Interviewer: The starting design is a nanobody against the NifU N-terminal domain-containing protein of Pediococcus stilesii.

The target sequence is: MLESYTHQVELRNVECGDSFQVFALVEERQIKKISFVGEGCIISKASASMMIDSIHGTKIENIQKQVENFQNMILNKPFDENSLGDLVAFKSLNQFPTRVRCGMLPWHALIQILEEINE

The nanobody starts as: QVQLVESGGGLVQAGGSLRLSCAASRRKFFFERMAWFRQAPGKEREFVAKIDTLSGSTTYGDSVKGRFTISRDNAEYLVYLQMDSLKPEDTAVYYCAADYVYSDGYGPEDFKYWGQGTQVTVSS

Backbone model:
């Protein structure tokens, strides 16, 4: 849990039993720090960790593009494989809705934070 | 921030059909579940239909089962409600609702994002 934060989102996936709180420090239209607290399956924890690594130190505009890229991959739409890097490992989940939800959960939290920033 | 926009409402005779559509103002992100609700004057908001956008699984309220069909277009981030065999008691404001995270709930409290509604009037 961040000691100081500007945005907080709580997410639950009843099918996986995942329950996360996400805390983000947003300054100057950048996510300076982000952390996840709670319980989750191995898929959602791995996705959260790799998502944070993927967006660390980037501007909001680039984070938005990465989110779109990841969700396009999951939806079997054209995506930039090089930009996702190791995240491409999650593509194999797209045939299993329950597993997709676990993989998408941290990204949905990021989406909600981005929606609040863009207001 | 996210705005859902319904369209396709109007006046139709009993026995007729209408197709409602719902789009998010921002089409960059998909919702894992989307739904339609309706509210007639003096009544509480009633669940009509929902769809799991990943699996395609659908659920319908008892009063519309067999007459209404919810569907989606994930490429365009759209959801539709095809309403056939319309009855005067289907007259209501129809609302699109959505949430990024899936759940099995079908109450208004289970959906975070809402449209402004579109009027459907069925005359006898």
């Amino acid at each position: 849990m961040l000691e100081s934060y500007t945005h907080q989102v709580e997410l639950r996936n009843v099918e996986c039993g995942d329950s996360f709180q996400v805390f983000a420090l947003v300054e100057e239209r950048q996510i300076k720090k982000i952390s996840f607290v709670g319980e989750g399956c191995i898929i959602s924890k791995a996705s959260a960790s790799m998502m944070i690594d993927s967006i660390h130190g980037t501007k909001i505009e680039n984070i938005q593009k990465q989110v779109e890229n990841f969700q396009n991959m999951i939806l079997n739409k054209p995506f930039d494989e090089n930009s996702l890097g190791d995240l491409v490992a999650f593509k194999s989940l797209n045939q299993f809705p329950t597993r997709v939800r676990c993989g998408m959960l941290p990204w949905h939290a990021l989406i909600q934070i981005l929606e609040e920033i863009n207001e | 921030q996210v705005q859902l926009v319904e369209s396709g409402g109007g006046l139709v005779q009993a026995g007729g059909s209408l197709r409602l559509s719902c789009a998010a103002s921002r089409r960059k992100f998909f919702f894992e579940r989307m739904a339609w609700f309706r509210q007639a004057p003096g009544k509480e908001r009633e669940f009509v239909a929902k769809i799991d956008t990943l699996s395609g699984s659908t659920t319908y309220g008892d009063s519309v089962k067999g007459r209404f069909t919810i569907s989606r277009d994930n490429a365009e981030y759209l959801v539709y409600l095809q309403m056939d065999s319309l009855k005067p008691e289907d007259t209501a404001v129809y609302y699109c609702a959505a949430d990024y995270v899936y759940s099995d709930g079908y109450g208004p409290e289970d959906f975070k994002y809402w449209g402004q509604g579109t009027q459907v009037t069925v005359s006898s």

Numbering sequentially along each chain, how does it sit?

Designer: Mostly against helices. CDR1 lies along the target's V67, Q71 and L75, while CDR3 covers its H108 and I111. The binder's E32 and D52 both form salt bridges with target R101. Every structure and outcome here is a computed prediction, with no laboratory measurement behind it.

Interviewer: The binder's Y102, in CDR3, rests against target E15 and R101. Is Y102S a predicted gain in affinity?

Designer: No, predicted affinity is about unchanged, so the starting design stays. Serine only grazes target V14, which suggests the ring's contacts contribute little.

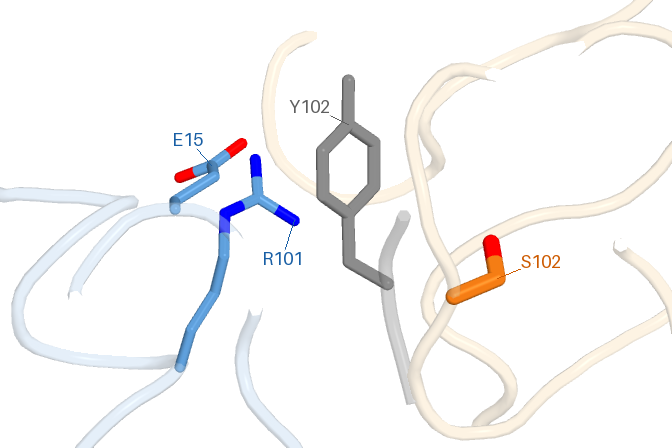
Y102S near target E15 and R101, with the old side chain gray, the new one orange and target residues blue. These views use one predicted model apiece and draw its polar contacts as dashes; only those that persist from model to model count as bonds in the text.

Interviewer: In CDR1, F29 touches target V67, E68 and I111, and F30 touches Q71 and L75. Is F29L/F30M/Y102L bad news for binding?

Designer: Yes, predicted binding suffers, and no reliable pose emerges. Losing both CDR1 rings may loosen the fit against the helices, but the swaps can't be judged separately.

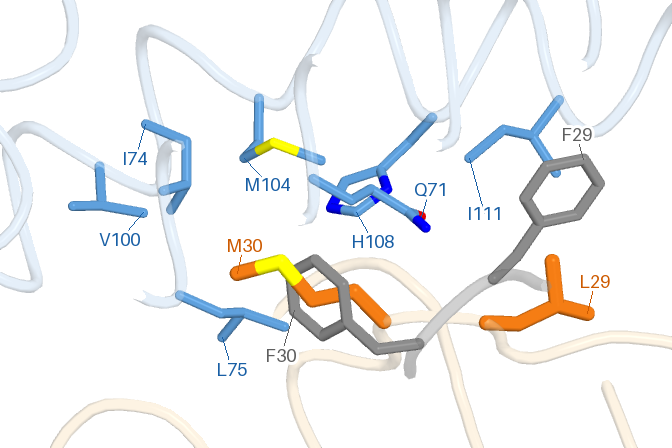
F29L and F30M with target Q71, L75, M104 and I111.

Interviewer: The binder's Y100, in CDR3, lies against target H108, I111 and Q112 and hydrogen-bonds to E115. F29 sits by V67 and I111. Does F29Y/Y100L help or hurt?

Designer: It helps in the prediction, becoming the best design so far. L100 keeps that packing and a backbone hydrogen bond to H108, while Y29 takes over bonding to E115. The binder's R27 also reaches target Q64, though its Y77 and K112 lose hydrogen bonds. Tyrosine plausibly suits position 29 by offering a ring to the nonpolar patch and a hydroxyl to the acid, but the credit belongs to the pair.

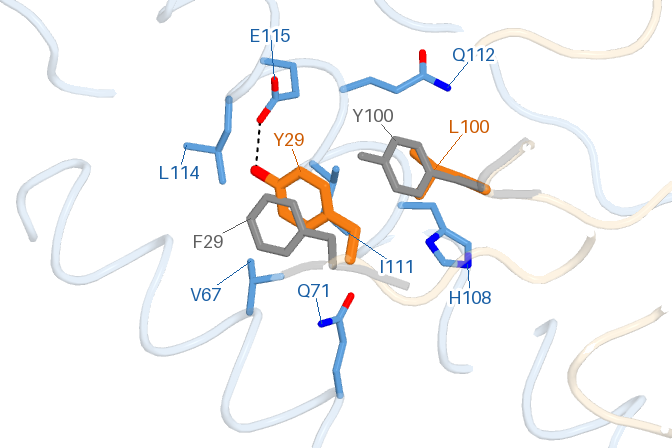
F29Y and Y100L with target V67, H108, I111 and E115.

Interviewer: R27 now hydrogen-bonds to target Q64, and L54, in CDR2, leans on target V100 and R101. R27I/L54V: keep or toss?

Designer: Either, as predicted binding hardly moves, and the best design so far stands. I27 scarcely reaches Q64, while V54 keeps leucine's partners and adds target P97. The Q64 bond may be dispensable, or gains and losses may cancel.

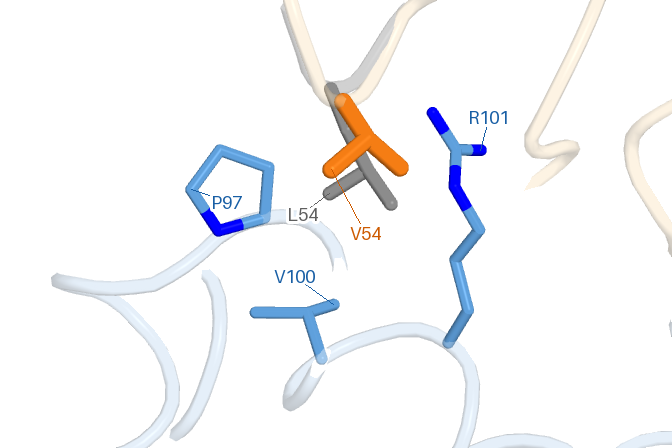
L54V with target P97, V100 and R101.

Interviewer: Y29, F30 and L100 together cover target V67, Q71, L75, H108 and I111. What does Y29A/F30I/L100G do to the strength of the complex?

Designer: It greatly weakens the modelled complex, leaving no dependable pose. Alanine and glycine remove much of the surface facing I111, a likely cause. This says little about F30I alone.

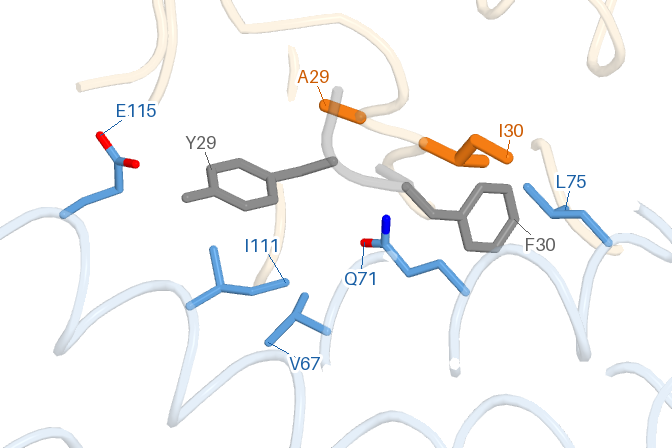
Y29A and F30I laid onto the earlier design's pose, with target V67, Q71, L75 and I111.

Interviewer: In CDR3, Y102 now contacts target R101, and Y113 just brushes Q112. Does Y102L/Y113V raise predicted affinity?

Designer: No, it's about level, and the pair isn't adopted here. L102 lies against target V14, E15 and R101, while V113 has no lasting contact. As with serine, position 102 seems able to do without a ring.

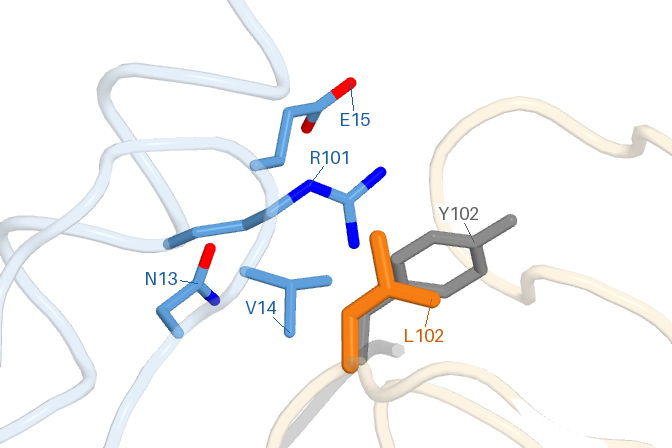
Y102L with target V14, E15 and R101.

Interviewer: L54 sits against target V100 and R101. Frankly, is L54G bad news?

Designer: Yes, predicted binding suffers badly, with no convincing pose. Glycine removes the side chain and makes the loop more flexible. Leucine probably supplies needed nonpolar cover for V100 and the hydrocarbon stem of R101.

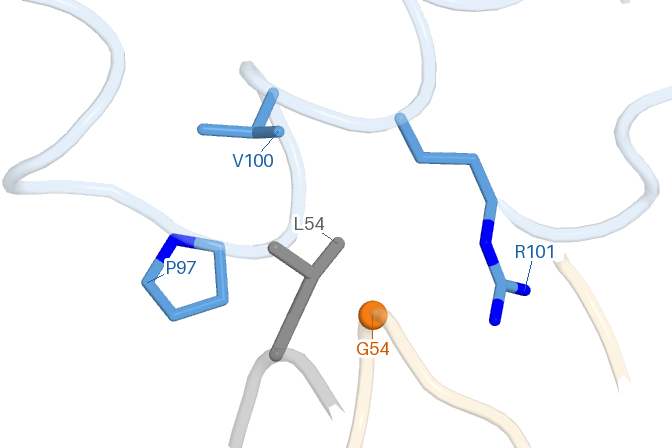
L54G with target P97, V100 and R101.

Interviewer: Y29 spans target V67, I111 and E115, Y102 meets R101, and the binder's K112 touches target Q112. Does Y29G/Y102V/K112T help or hurt?

Designer: It hurts the prediction severely, and the binder finds no settled placement. Since position 102 tolerates other swaps, I suspect the loss of Y29's ring and hydroxyl, though that change isn't isolated.

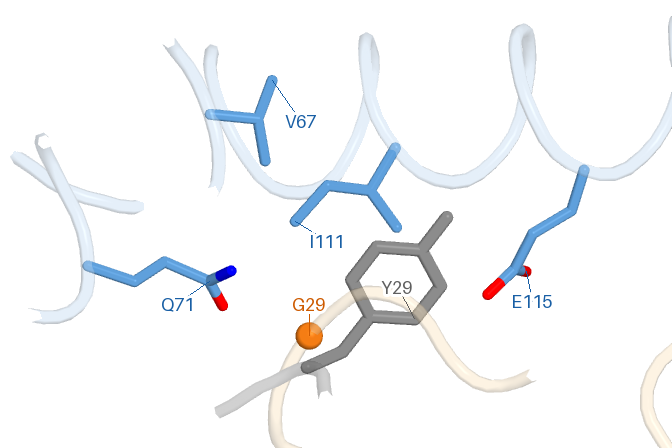
Y29G with target V67, Q71, I111 and E115.

Interviewer: Back to L54, beside target V100 and R101. L54Q: keep or toss?

Designer: Toss. Predicted binding worsens sharply, without a trustworthy pose. Glutamine is near leucine in size but ends in a polar amide. Taken with glycine and valine, that suggests this spot needs nonpolar character as well as bulk.

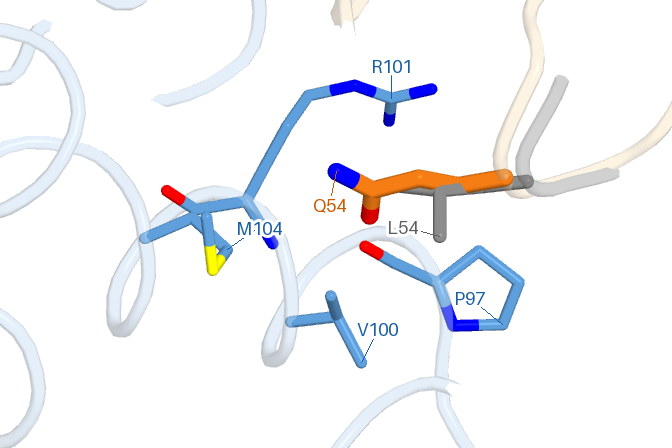
L54Q with target P97, V100, R101 and M104.

Interviewer: D52 forms a salt bridge with target R101, which L54 also touches. What does D52V/L54Y do to the complex?

Designer: It weakens it greatly in the prediction, and no clear pose remains. Valine can't pair with arginine's charge, and tyrosine may be too large for leucine's place. Either could be responsible.

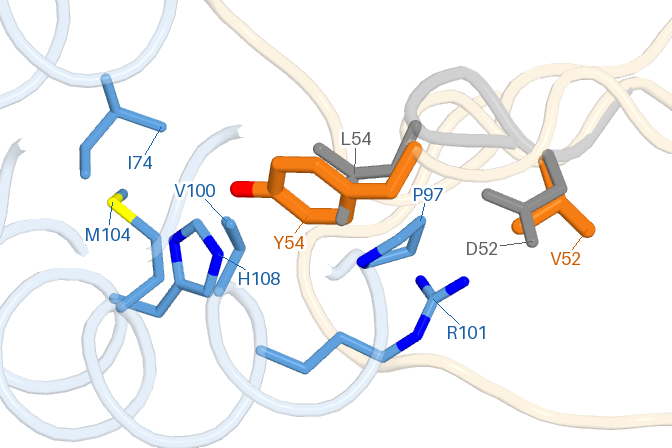
D52V and L54Y laid onto the earlier design's pose, with target P97, V100, R101 and M104.

Interviewer: F30 rests on target Q71 and L75, with a backbone hydrogen bond to Q71. Is F30I alone a predicted gain in affinity?

Designer: Yes, predicted affinity improves, making this the best design so far. I30 keeps those contacts and adds target I74 and M104. A branched aliphatic side chain seems to nestle among these nonpolar residues better than a flat ring. So the earlier setback with Y29A/F30I/L100G probably came from the other swaps.

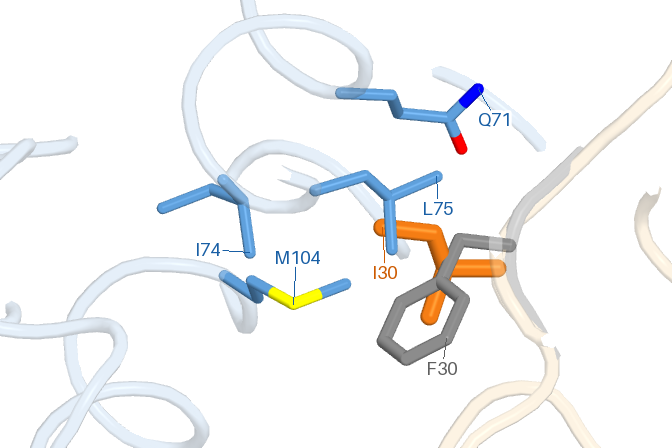
F30I with target Q71, I74, L75 and M104.

Interviewer: L100 lies on target H108 and I111, and Y102 on R101. Is L100R/Y102F bad news for binding?

Designer: Yes, predicted binding falls a long way. R100 gains a salt bridge to target E115, Y113 also bonds to E115, and F102 touches E15 and R101. But Y29 loses its hold on E115, and I30 loses I74. Arginine may be competing with Y29 for the acid, although Y102F could contribute. A new salt bridge needn't be a net gain.

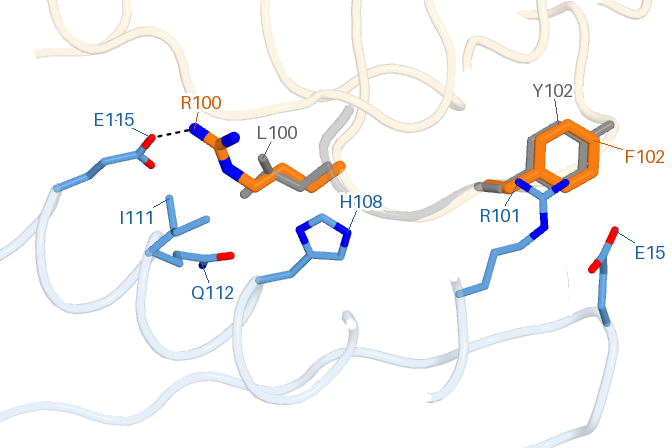
L100R and Y102F with target E15, R101, H108, I111 and E115.

Interviewer: R33, in CDR1, has no persistent target contact, Y102 touches R101, and Y113 skims Q112. Does R33Q/Y102L/Y113V help or hurt?

Designer: It helps predicted binding and becomes the best design so far. L102 lies against target E15, while Q33 and V113 make no regular contact. The binder's V101 loses target L105, and its K112 loses a hydrogen bond, so contacts don't explain the gain. Removing a positive charge might ease the approach to target R101. However, Y102L/Y113V was neutral before I30 was present, so R33Q isn't cleanly isolated.

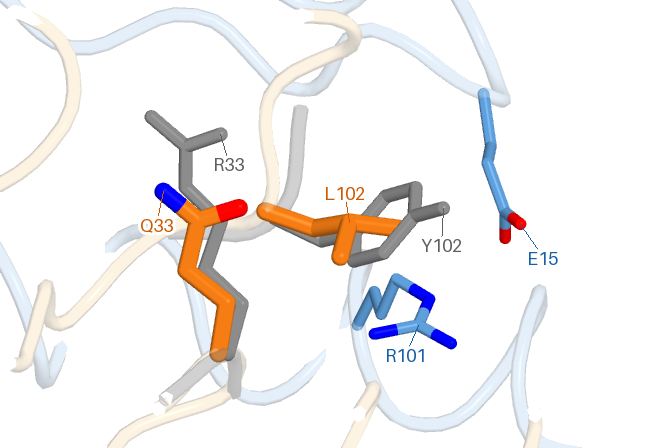
R33Q and Y102L with target E15 and R101.

Interviewer: I30 contacts target Q71, I74, L75 and M104, and L100 contacts H108 and I111. I30F/L100Y restores the original rings: keep or toss?

Designer: Toss, because predicted binding worsens. Y100 picks up target Q112 but doesn't recover its bond to E115, and F30 gives up I74 and M104. That fits the preference for isoleucine at 30, while leaving tyrosine's share uncertain.

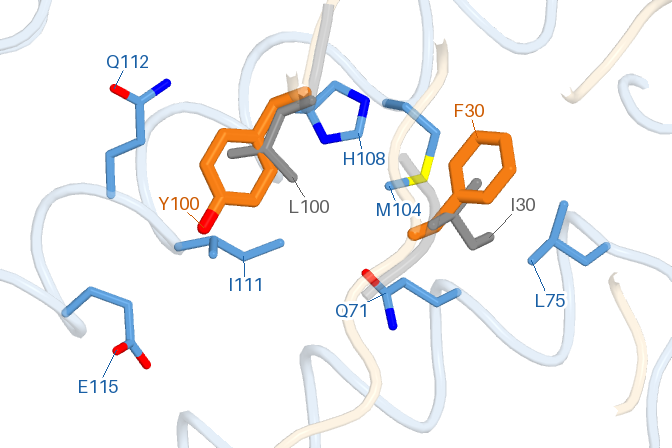
I30F and L100Y with target Q71, L75, M104, H108 and Q112.

Interviewer: Y29 bonds to target E115. In CDR2, D52 pairs with R101 but lies near the like-charged E15, and S55 touches P97. What does Y29W/D52N/S55N do to the complex?

Designer: The modelled complex is far weaker, with no credible pose. Tryptophan is bulkier and lacks tyrosine's hydroxyl. Asparagine at 52 would relieve any repulsion from E15 but forfeits the salt bridge. Both are plausible causes, and S55N can't be excluded.

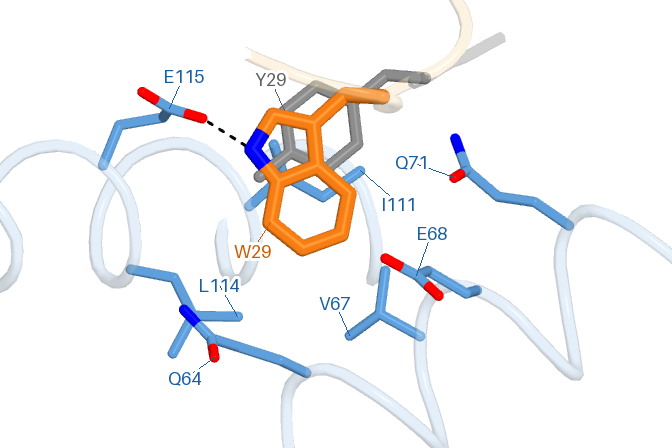
Y29W with target V67, Q71, I111 and E115.

Interviewer: L54 now touches target R101, I30 sits among I74, L75 and M104, and L100 lies on H108 and I111. Is I30F/L54I/L100Y a predicted gain?

Designer: No, it reduces predicted affinity and is set aside. I54 touches target P97, V100 and R101, and F30 retains M104. But F30 again misses I74, while Y29 loses V67 and the binder's V101 loses H108. The restored rings are also unfavorable without L54I, so they are the likelier cause.

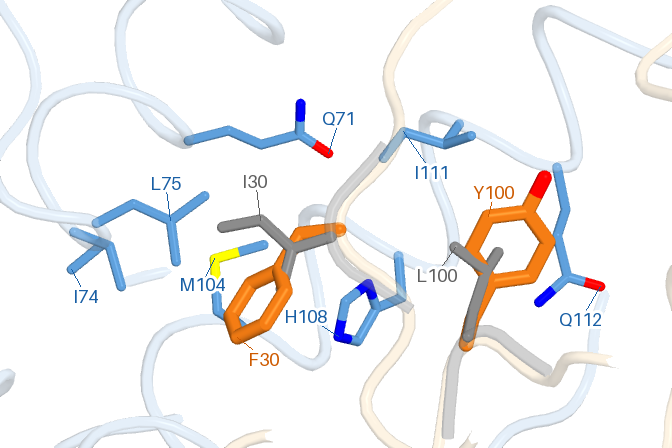
I30F and L100Y with target I74, L75, M104, H108 and I111.

Interviewer: Which candidate is best overall?

Designer: The one carrying F29Y/F30I/R33Q/Y100L/Y102L/Y113V. It is predicted to bind far better than the start, with a confidently modelled interface.

Its sequence is: QVQLVESGGGLVQAGGSLRLSCAASRRKYIFEQMAWFRQAPGKEREFVAKIDTLSGSTTYGDSVKGRFTISRDNAEYLVYLQMDSLKPEDTAVYYCAADLVLSDGYGPEDFKVWGQGTQVTVSS

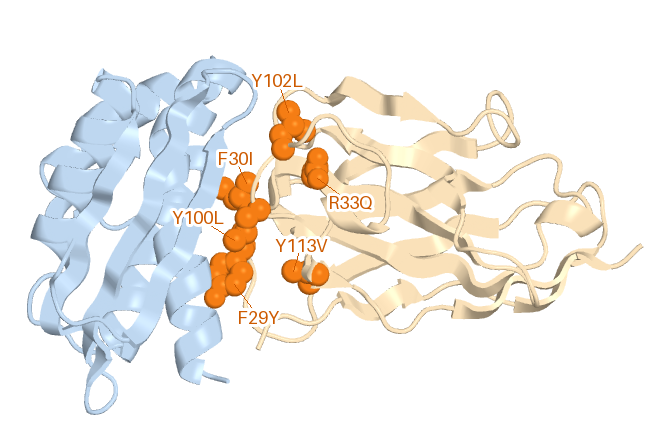
The final complex, with the target pale blue, the binder pale orange and the changed side chains as orange spheres.

Interviewer: What does this target want from a binder?

Designer: The predictions favor nonpolar packing along its helices, with polar partners at the edges. In CDR1, that means tyrosine at 29, covering target V67 and I111 while bonding to E115, and isoleucine at 30, reaching I74, L75 and M104. In CDR3, leucine at 100 suits target H108 and I111.

Around target R101, they favor a medium, branched, nonpolar residue at binder position 54. The binder's E32 and D52 are worth retaining for their salt bridges, though neither is changed alone. Position 102 appears tolerant, and Q33 and V113 come with a gain that contacts don't explain.

They argue against glycine or glutamine at 54. Less certainly, because the swaps come in groups, they disfavor a tiny or oversized residue at 29, an uncharged one at 52, and glycine or arginine at 100.